Antibody Fv design against a DUF2322 family protein

A helix tyrosine stands out at this site, offering a binder both an aromatic face and a hydroxyl. It belongs to the target, a DUF2322 family protein from Gammaproteobacteria, possibly one domain of it. All structures and outcomes here are computed predictions, judged at the interface, and none is measured.

Target: MAQNNFGAGFAQLSDCSHLSQLSLHNFTTNSTHIVPNTPGKQASCKIFYAISRNPEQHITALEARQGLILFGDYVTEERAHANTHPNIRVLLNIIKNNEVWTVTPS

Starting Fv: VH: EVQLQESGPSLVKPSQTLSLTCSVTGVSITDYLWNWIRKFPGNKFEYMGYILFLGIISYNPSLKSRISFTRDTSKNQFYLKLNSVTTEDTATYYCAIDSYDIWGAGTTVTVSS VL: DVVMTQSPVSLPVSLGDQASISCRSSQSLEDDFGHYQLHWFLQKPGQSPKLLIYKASKRLSGVPDRFSGSGSGTDFTFKISRVEAEDLGVYFCFQTLNSPLTFGGGTKLEIK

A model of the two together, with the target as the first chain:
């Protein structure tokens, strides 16, 4: 039986050292979410950058699913205790509510 | 109940391309991250990289110029190609699920003239 | 690349002995979430690798409690409290924090 991924996926993603943050914008709700490239947030920065590398620079439910795979068993922690991992919650909400967010690296 | 099986040639000539298939049963390949790892003679493992269903791919930098991964979600398979092989590519090749708790049985590939 | 140094290379034991295997990394294996991305697996001749311990100290479901892992930072230890015949084989550590993922050289657990 397969176990939850314990976080190996983001280790091999391209680093975000050329970025200071990612800005996510939901045009339907006019909401913004920031993923900074700071200590303790580098895994999230790598994941959000990788899943949004498409012509529209967007994250829909499909891209969010890949993000959850890359976060691995930390998704289980967020499902068990809401707001332990705010960036994972963003991906879960995208799937739940069928949202679209546009990503602007800077 | 999840099973992975590697298949492909057991012998490849130097300078040719090695092509391997990992066939997956018990789960959909769209739900997990999928790895290739090889083991050289002498108990030396080398991680080769992974692929996800929408095409996020990561390669070991030492192999990046020669390696490519693809997948076919309709066949529930993912694939490895390694170009320009040398005898140093002789190894047992494994595919593995993202948690590394389930590996294929491995397929031994010898590169020899 | 993160270098994983595993010792000893060979560990001869008598059945019922305690066994202890060391794995040292060239840099810290602590991830952004406070866990150590260091894992242990066993491979017996002709068999697939079998994961035993993940994130330094967590036993995979179905792994006997005579197997344990500990450590932090760069120094990690794998122990078998009482070696049984089915435990013989080659043990490997590997890290999943830094690209490329890297493995220890293995420790062969064998009968004296």
């Amino acid at each position: 039986m397969a176990q939850n991924n314990f976080g190996a996926g983001f280790a091999q993603l391209s680093d975000c050292s050329h970025l200071s943050q990612l800005s996510l914008h939901n045009f339907t709700t006019n909401s913004t979410h920031i993923v900074p490239n700071t200590p303790g947030k580098q895994a999230s920065c790598k994941i959000f950058y990788a899943i949004s590398r498409n012509p529209e620079q967007h994250i829909t439910a499909l891209e969010a699913r890949q993000g959850l795979i890359l976060f691995g068993d930390y998704v289980t922690e967020e499902r068990a205790h809401a707001n332990t991992h705010p960036n994972i919650r963003v991906l879960l909400n995208i799937i739940k509510n069928n949202e679209v967010w546009t990503v602007t690296p800077s | 109940e999840v099973q992975l099986q590697e298949s492909g040639p057991s012998l490849v000539k130097p300078s040719q391309t090695l092509s391997l298939t990992c066939s997956v049963t018990g789960v959909s390949i769209t739900d997990y991250l999928w790895n290739w790892i090889r083991k050289f003679p002498g108990n030396k493992f080398e991680y080769m990289g992974y692929i996800l269903f929408l095409g996020i791919i990561s390669y070991n930098p030492s192999l990046k110029s020669r390696i490519s991964f693809t997948r076919d979600t309709s066949k529930n398979q993912f694939y490895l190609k390694l170009n320009s092989v040398t005898t140093e590519d002789t190894a047992t090749y494994y595919c593995a699920i993202d948690s590394y708790d389930i590996w294929g049985a491995g397929t031994t590939v010898t590169v020899s003239s | 690349d993160v270098v994983m140094t595993q010792s000893p290379v060979s560990l001869p034991v008598s059945l019922g002995d305690q066994a202890s295997i060391s794995c040292r990394s060239s840099q810290s294996l602590e991830d952004d979430f406070g866990h150590y991305q260091l894992h242990w697996f066993l491979q017996k001749p002709g068999q697939s690798p079998k994961l035993l311990i993940y994130k330094a100290s967590k036993r995979l479901s179905g792994v006997p409690d005579r197997f344990s892992g500990s450590g932090s930072g760069t120094d990690f230890t794998f122990k078998i409290s009482r070696v049984e015949a089915e435990d013989l084989g080659v043990y490997f550590c590997f890290q999943t924090l830094n690209s490329p993922l890297t493995f220890g050289g293995g420790t062969k657990l064998e009968i004296k």

H: and L: mark the binder's heavy and light chains, numbered sequentially, and target residues have no prefix. Initially CDR-L1 surrounds that tyrosine, Tyr74, while CDR-H2 lies against the Gln66 helix and CDR-H3 meets the N-terminal loop. Each variant is built on and compared with the baseline, the best design so far.

Variant 1. After H:Asp101Arg and L:Asp32Thr, the binder is predicted to bind far more loosely, and no reliable pose emerges. L:Asp32 in CDR-L1 normally hydrogen-bonds to the backbone of Gln42 and Ala43, which a shorter, neutral threonine may do poorly. The charge reversal in CDR-H3, near Met1 and Ala2, could also be responsible.

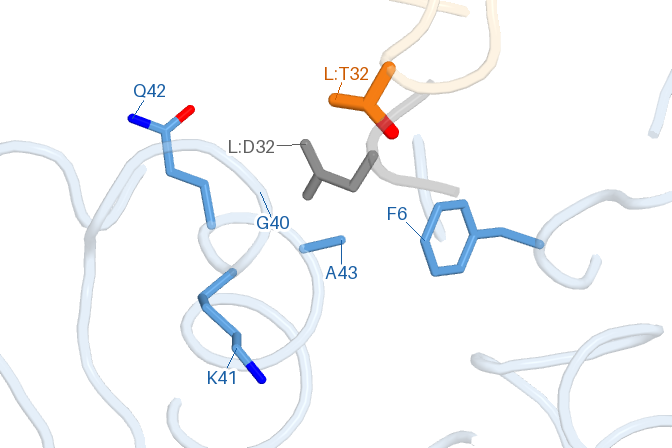
L:Asp32Thr near Gly40, Gln42 and Ala43, with the old side chain gray, the new one orange and target residues blue. Only one of the repeated predictions is pictured each time, with dashes for its possible hydrogen bonds; some don't hold up in repeat predictions, and the text doesn't count them.

Variant 2. With L:Asp31Leu and L:Phe33Tyr, binding is expected to fall steeply below the baseline, leaving the complex uncertain. Leucine cannot make the hydrogen bond from L:Asp31 to Tyr74. L:Phe33 sits among Phe10, Ala43, Phe71, Tyr74 and His85, a largely aromatic pocket that may not accommodate an added hydroxyl.

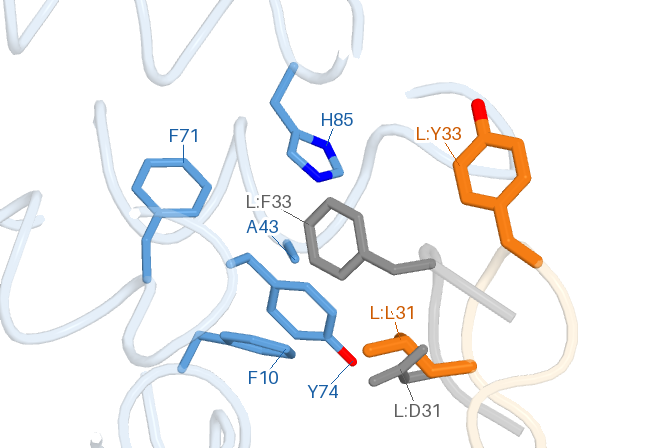
L:Asp31Leu and L:Phe33Tyr overlaid on the baseline pose, with Phe10, Phe71, Tyr74 and His85.

Variant 3. For H:Ser58Thr with L:Ser99Tyr, the interface is predicted to bind much worse, with no dependable placement. These serines, in CDR-H2 and CDR-L3, both touch Gln12, and H:Ser58 hydrogen-bonds to its backbone. Crowding is plausible, particularly from the tyrosine.

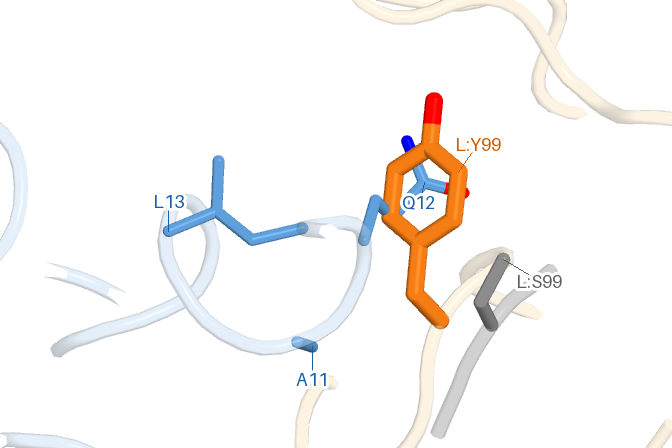
L:Ser99Tyr overlaid on the baseline pose, beside Ala11, Gln12 and Leu13.

Variant 4. Upon H:Leu52Ile and L:Asp31Val, the complex is predicted to form far less readily, and its geometry is unresolved. H:Leu52 in CDR-H2 rests against Gln66, Ile69 and Leu70, where isoleucine would keep the hydrophobicity but alter the shape. Valine removes the group that bonds to Tyr74, a suspect shared with variant 2.

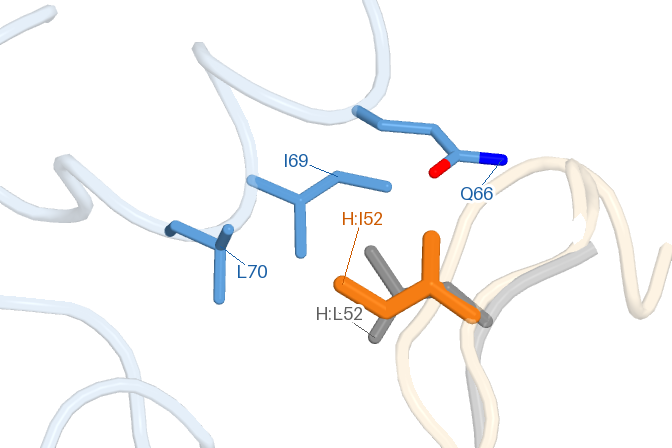
H:Leu52Ile with Gln66, Ile69 and Leu70.

Variant 5. After H:Tyr50Asn and H:Ile102Val, the binder is predicted to bind about as before, so the baseline stays. Asparagine in CDR-H2 only grazes Gly9 and Gln12, losing the tyrosine's Leu70 contact and its bond to the Gly9 backbone. New interactions may compensate: H:Leu33 meets Gly9, and L:Ser99 hydrogen-bonds to Gln12. Neither residue at H:102 touches the target consistently.

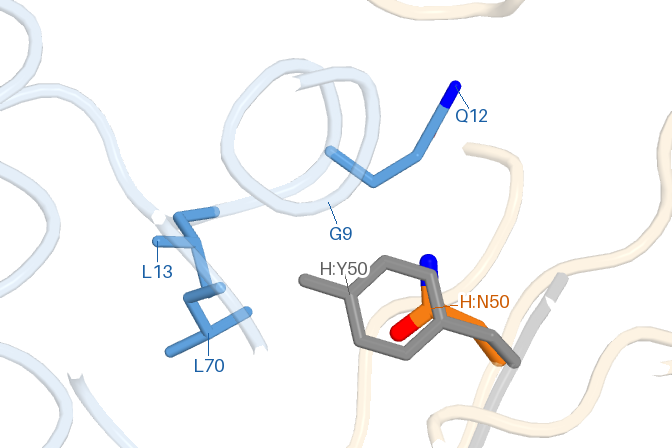
H:Tyr50Asn with Gly9, Gln12 and Leu70.

Variant 6. With H:Asp101Ser and L:Gln37Asp, binding is expected to drop sharply, and the model settles on no clear arrangement. L:Gln37 in CDR-L1 hydrogen-bonds to the Phe6 backbone, which aspartate, shorter and lacking a donor, may be unable to do. As in variant 1, the H:101 carboxylate is also gone.

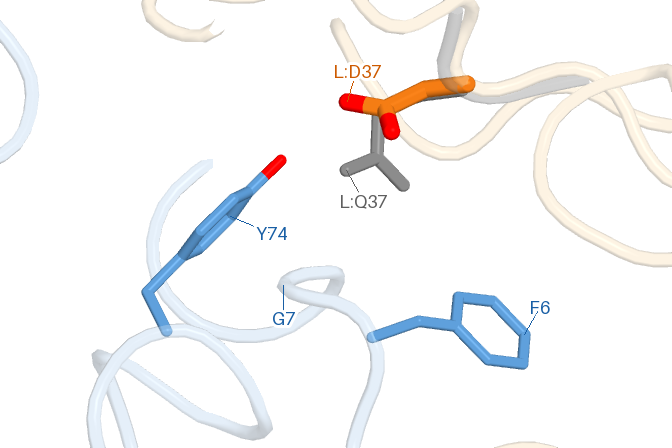
L:Gln37Asp overlaid on the baseline pose, with Phe6, Gly7 and Tyr74.

Variant 7. For L:Ser99Pro with L:Leu101Asp, the modelled interface binds far worse and cannot be placed reliably. Both original CDR-L3 residues lie against Gln12. Proline may distort the loop, while aspartate puts a charge where a hydrophobic side chain meets the target.

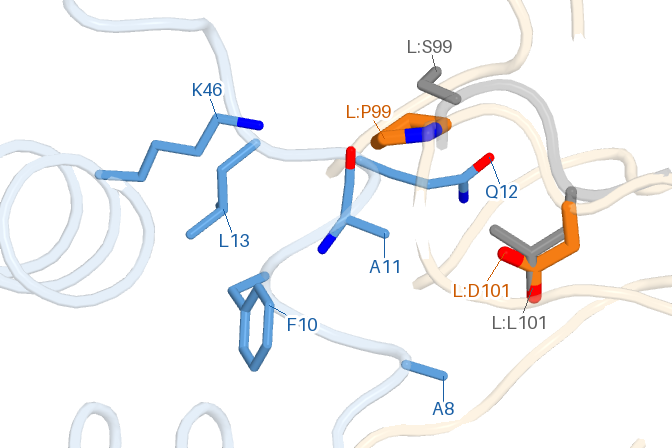
L:Ser99Pro and L:Leu101Asp overlaid on the baseline pose, near Ala11, Gln12 and Leu13.

Variant 8. Upon H:Phe53Met and L:Leu101Ile, the complex is predicted to form more readily, and both changes enter the baseline. The CDR-H2 phenylalanine spans Arg65, Gln66 and Ile69, whereas methionine concentrates on Gln66 and adds a backbone hydrogen bond. Isoleucine only brushes Gln12, but L:Ser99 gains a bond to it. The improvement comes despite losing the H:Thr30 hydrogen bond and H:Asp31 salt bridge to Arg65, suggesting these are dispensable.

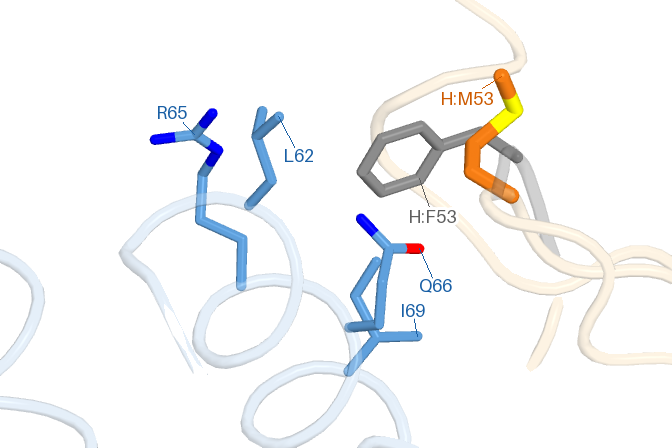
H:Phe53Met with Leu62, Arg65, Gln66 and Ile69.

Variant 9. After H:Ile97Lys and H:Ser99Gln, the binder is predicted to bind much more loosely, with no trustworthy pose. In the baseline's CDR-H3, H:Ile97 skims Ala2 and H:Ser99 fits against Asn5 and Phe6. Longer side chains, one of them charged, may disrupt this close approach to the N-terminal loop.

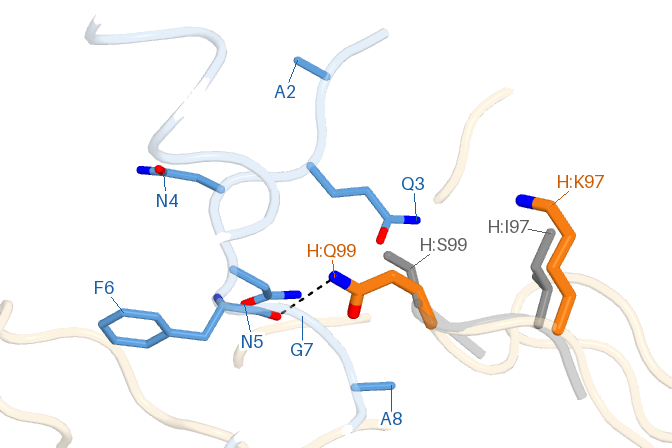
H:Ile97Lys and H:Ser99Gln along the target stretch from Ala2 to Ala8.

Variant 10. With L:His35Lys and L:Leu97Met, binding is expected to increase over the baseline, and both are carried forward. Lysine in CDR-L1 lies against Tyr74 as histidine does, and methionine in CDR-L3, like leucine, hardly reaches Ala11. The contacts do not explain the gain, although a positive charge may suit the neighborhood of Glu77.

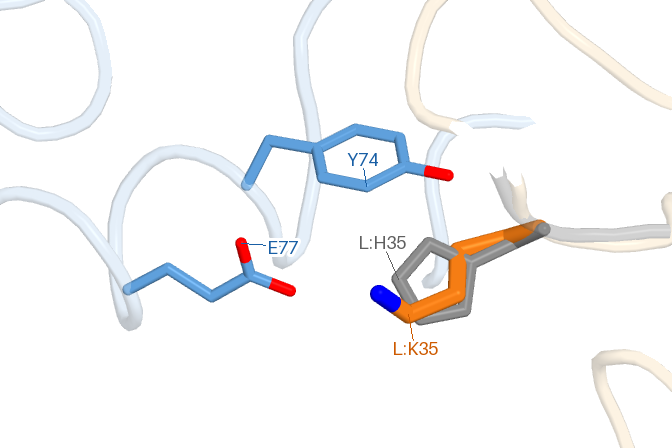
L:His35Lys with Tyr74 and Glu77.

Variant 11. For H:Leu54Phe with H:Ser58Asp, the interface is predicted to bind worse. In CDR-H2, phenylalanine keeps Leu62 and Gln66 and adds a backbone bond to the latter, but loses Glu63. Aspartate still touches Gln12 without serine's bond to its backbone, and L:Asn98 loses its own bond to Gln12. A charge may fit poorly here, though the ring could share the blame.

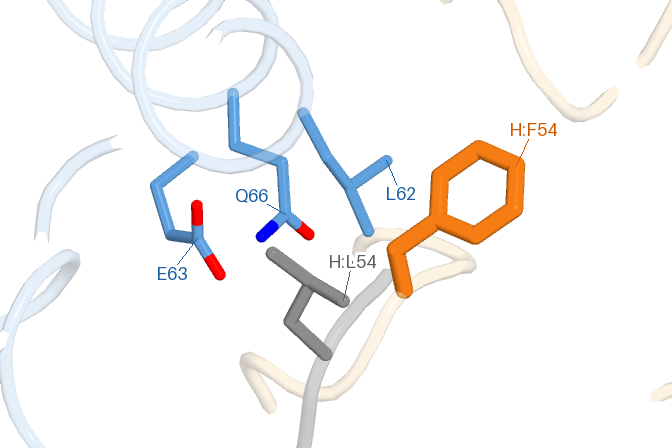
H:Leu54Phe with Leu62, Glu63 and Gln66.

Variant 12. Upon H:Ile56Asp and H:Ser99Thr, the complex is predicted to form much less readily. Aspartate in CDR-H2 trades isoleucine's contacts with Ile51 and Gln66 for a salt bridge to Arg53. Threonine in CDR-H3 touches Asn4 and Asn5 but leaves Phe6. H:Tyr50 also loses Gly9 and H:Leu52 loses Ile69, so the new ion pair apparently cannot offset the disturbed packing.

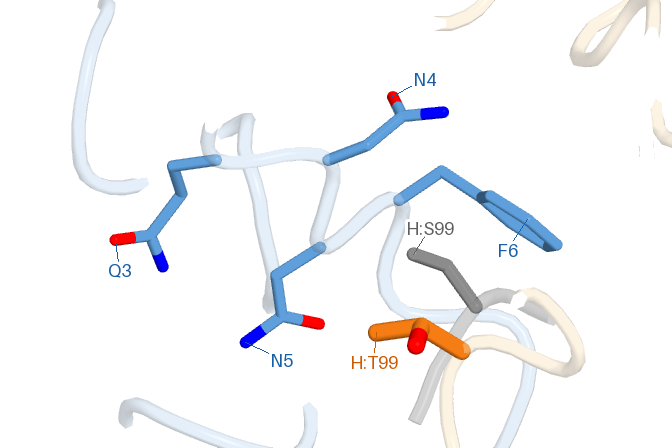
H:Ser99Thr with Asn4, Asn5 and Phe6.

Variant 13. After H:Asp101Ser and L:Lys35His, the binder is predicted to bind far more loosely, and its position becomes uncertain. In this baseline H:Asp101 touches Gln3 and hydrogen-bonds to the Asn4 backbone. Histidine beside Tyr74 is compatible with the earlier baselines, so suspicion falls mainly on the lost aspartate.

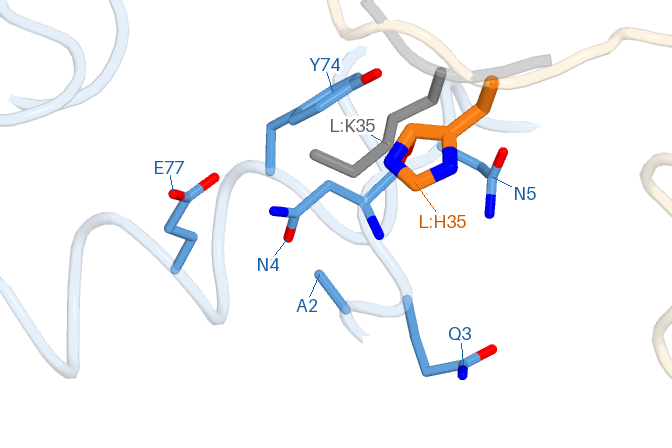
L:Lys35His, with Tyr74, Glu77 and the stretch from Ala2 to Asn5 drawn.

Variant 14. With H:Met53Pro and L:Asp31Glu, binding is expected to fall well below the baseline. Proline touches Ile69 and gives up methionine's contact and backbone bond with Gln66. Glutamate keeps the Tyr74 hydrogen bond, but L:Asp32 loses its packing against Ala43 and L:Phe33 loses Phe10. The longer acid may displace CDR-L1, or proline may strain CDR-H2.

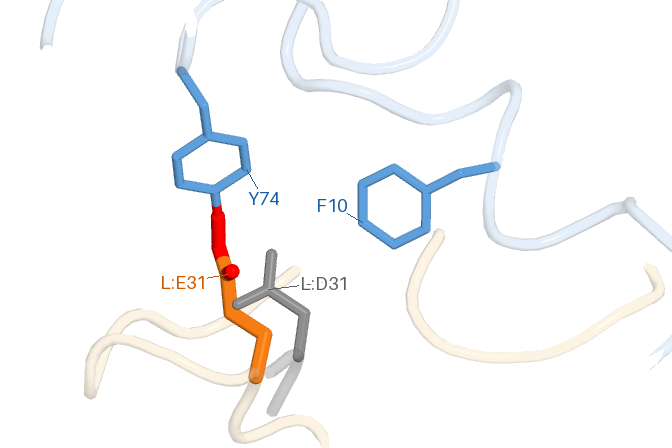
L:Asp31Glu with Phe10 and Tyr74.

Variant 15. For L:Lys35Arg with L:Asn98His, the interface is predicted to bind much the same, and the baseline stands. Arginine stays against Tyr74 and adds a salt bridge to Glu77, perhaps too exposed to contribute much. Histidine in CDR-L3 retains the bond to Gln12, which uses the binder's backbone and so need not depend on the side chain.

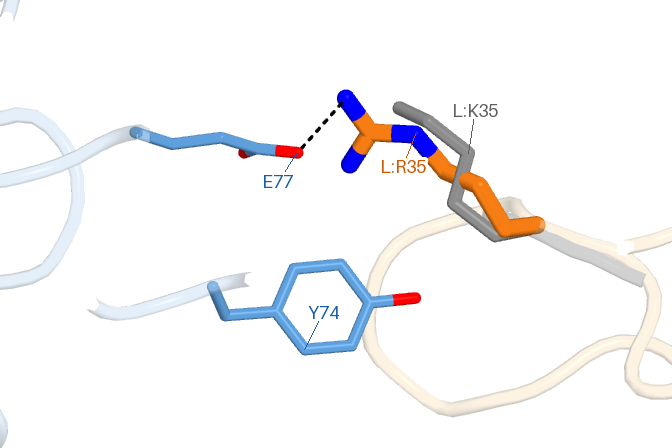
L:Lys35Arg with Tyr74 and Glu77.

Variant 16. Upon H:Asp98Tyr and L:Asp31Val, the complex is predicted to form far less readily, with no credible arrangement. H:Asp98 in CDR-H3 hydrogen-bonds to Gln3 and Asn5, a role a bulky ring may not fill. Valine again cannot bond to Tyr74, so either loss could account for the result.

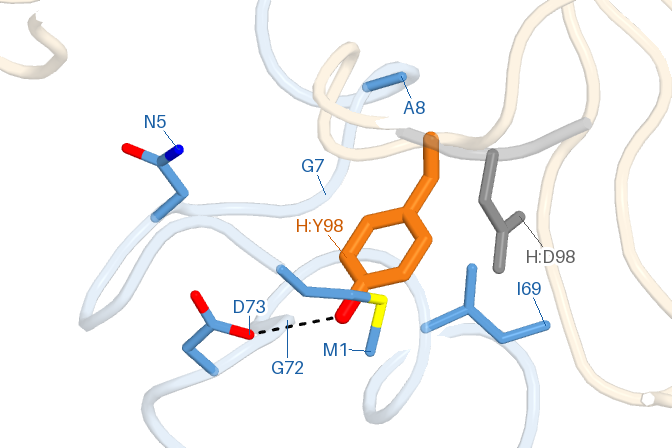
H:Asp98Tyr with Asn5, Gly7, Ile69 and Asp73.

Variant 17. After H:Met53Asp and H:Ser58Val, the binder is predicted to bind more tightly, and this becomes the baseline. Aspartate keeps the Gln66 contact without the backbone bond. Valine gives up serine's hydrogen bond but touches Leu13 as well as Gln12, plausibly a useful hydrophobic gain. L:Thr96 adds a backbone bond to Gln12, and H:Val2 meets Gln3. Since branched valine fits here, the tyrosine becomes the likelier problem in variant 3.

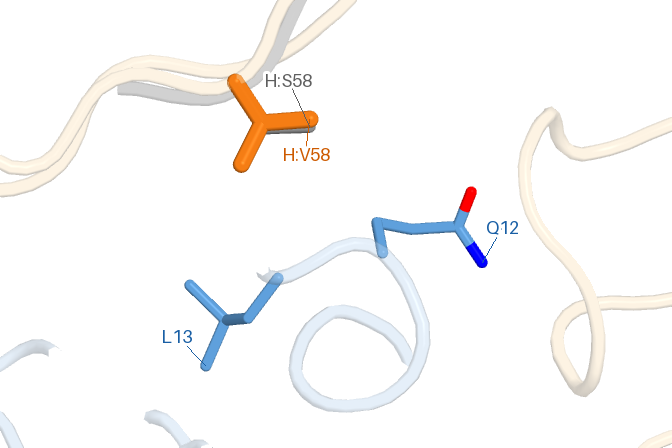
H:Ser58Val with Gln12 and Leu13.

Variant 18. With H:Leu33Arg and H:Tyr100Trp, binding is expected to decrease greatly from the baseline. In CDR-H1, leucine only skirts Gly9, Ile69 and Leu70, whereas arginine presses on hydrophobic Leu70. Tryptophan in CDR-H3 touches Phe6 instead of Ala8, and H:Tyr50 loses its hold on Gly9. Added bulk or a poorly solvated charge may unsettle the center of the interface.

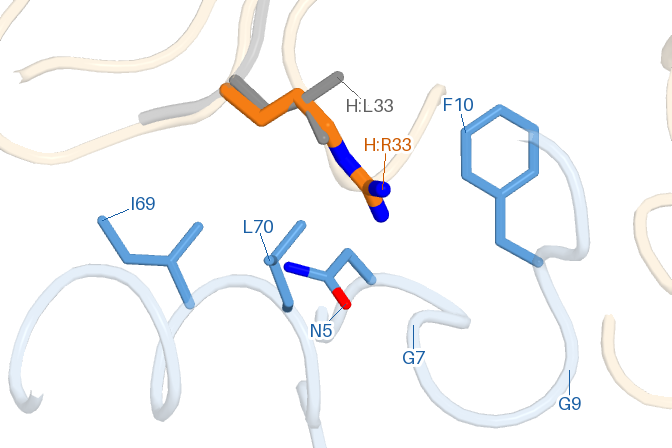
H:Leu33Arg with Gly9, Ile69 and Leu70.

The best design overall is variant 17, with a confidently modelled interface and far better predicted binding than the start. It carries H:Phe53Asp, H:Ser58Val, L:His35Lys, L:Leu97Met and L:Leu101Ile.

Final Fv: VH: EVQLQESGPSLVKPSQTLSLTCSVTGVSITDYLWNWIRKFPGNKFEYMGYILDLGIIVYNPSLKSRISFTRDTSKNQFYLKLNSVTTEDTATYYCAIDSYDIWGAGTTVTVSS VL: DVVMTQSPVSLPVSLGDQASISCRSSQSLEDDFGKYQLHWFLQKPGQSPKLLIYKASKRLSGVPDRFSGSGSGTDFTFKISRVEAEDLGVYFCFQTMNSPITFGGGTKLEIK

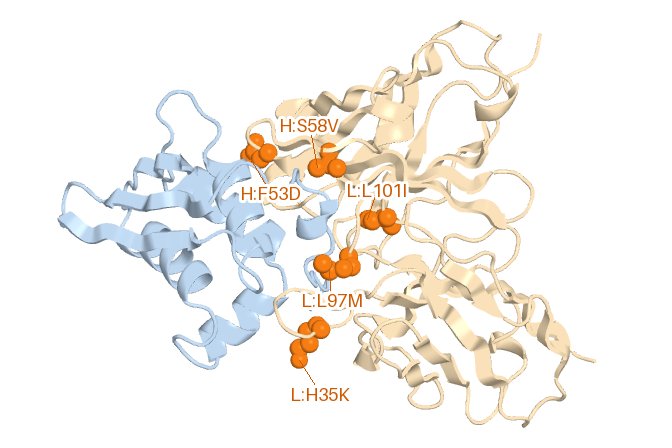
The final complex, with the target pale blue, the binder pale orange and side chains that differ from the start as orange spheres.

Because every variant pairs its changes, what this target wants at any single position remains an inference. Around Tyr74, the predictions favor a short acid at L:31, another at L:32 to meet the backbone of Gln42 and Ala43, and phenylalanine at L:33 in the aromatic pocket. Lysine or arginine suits L:35, while L:Lys55 links Phe6, Asp73 and Tyr74. Along the N-terminal loop, they favor small polar residues in CDR-H3: H:Asp98, H:Ser99 and H:Asp101.

In CDR-H2, the predictions favor aliphatic side chains at H:52, H:54 and H:56 against the helices, and valine at H:58 beside Leu13. H:53 accepts methionine or aspartate against Gln66. Gln12 is best met by a compact CDR-L3 that offers backbone hydrogen bonds, with serine at L:99 and isoleucine at L:101.

The changes to avoid, on these predictions, are replacing the aspartates at L:31 and H:101, adding bulk against the N-terminal loop, and putting charges at H:33, H:56, H:58 or L:101. An extra salt bridge is no guarantee of better predicted binding, especially when it costs hydrophobic contact.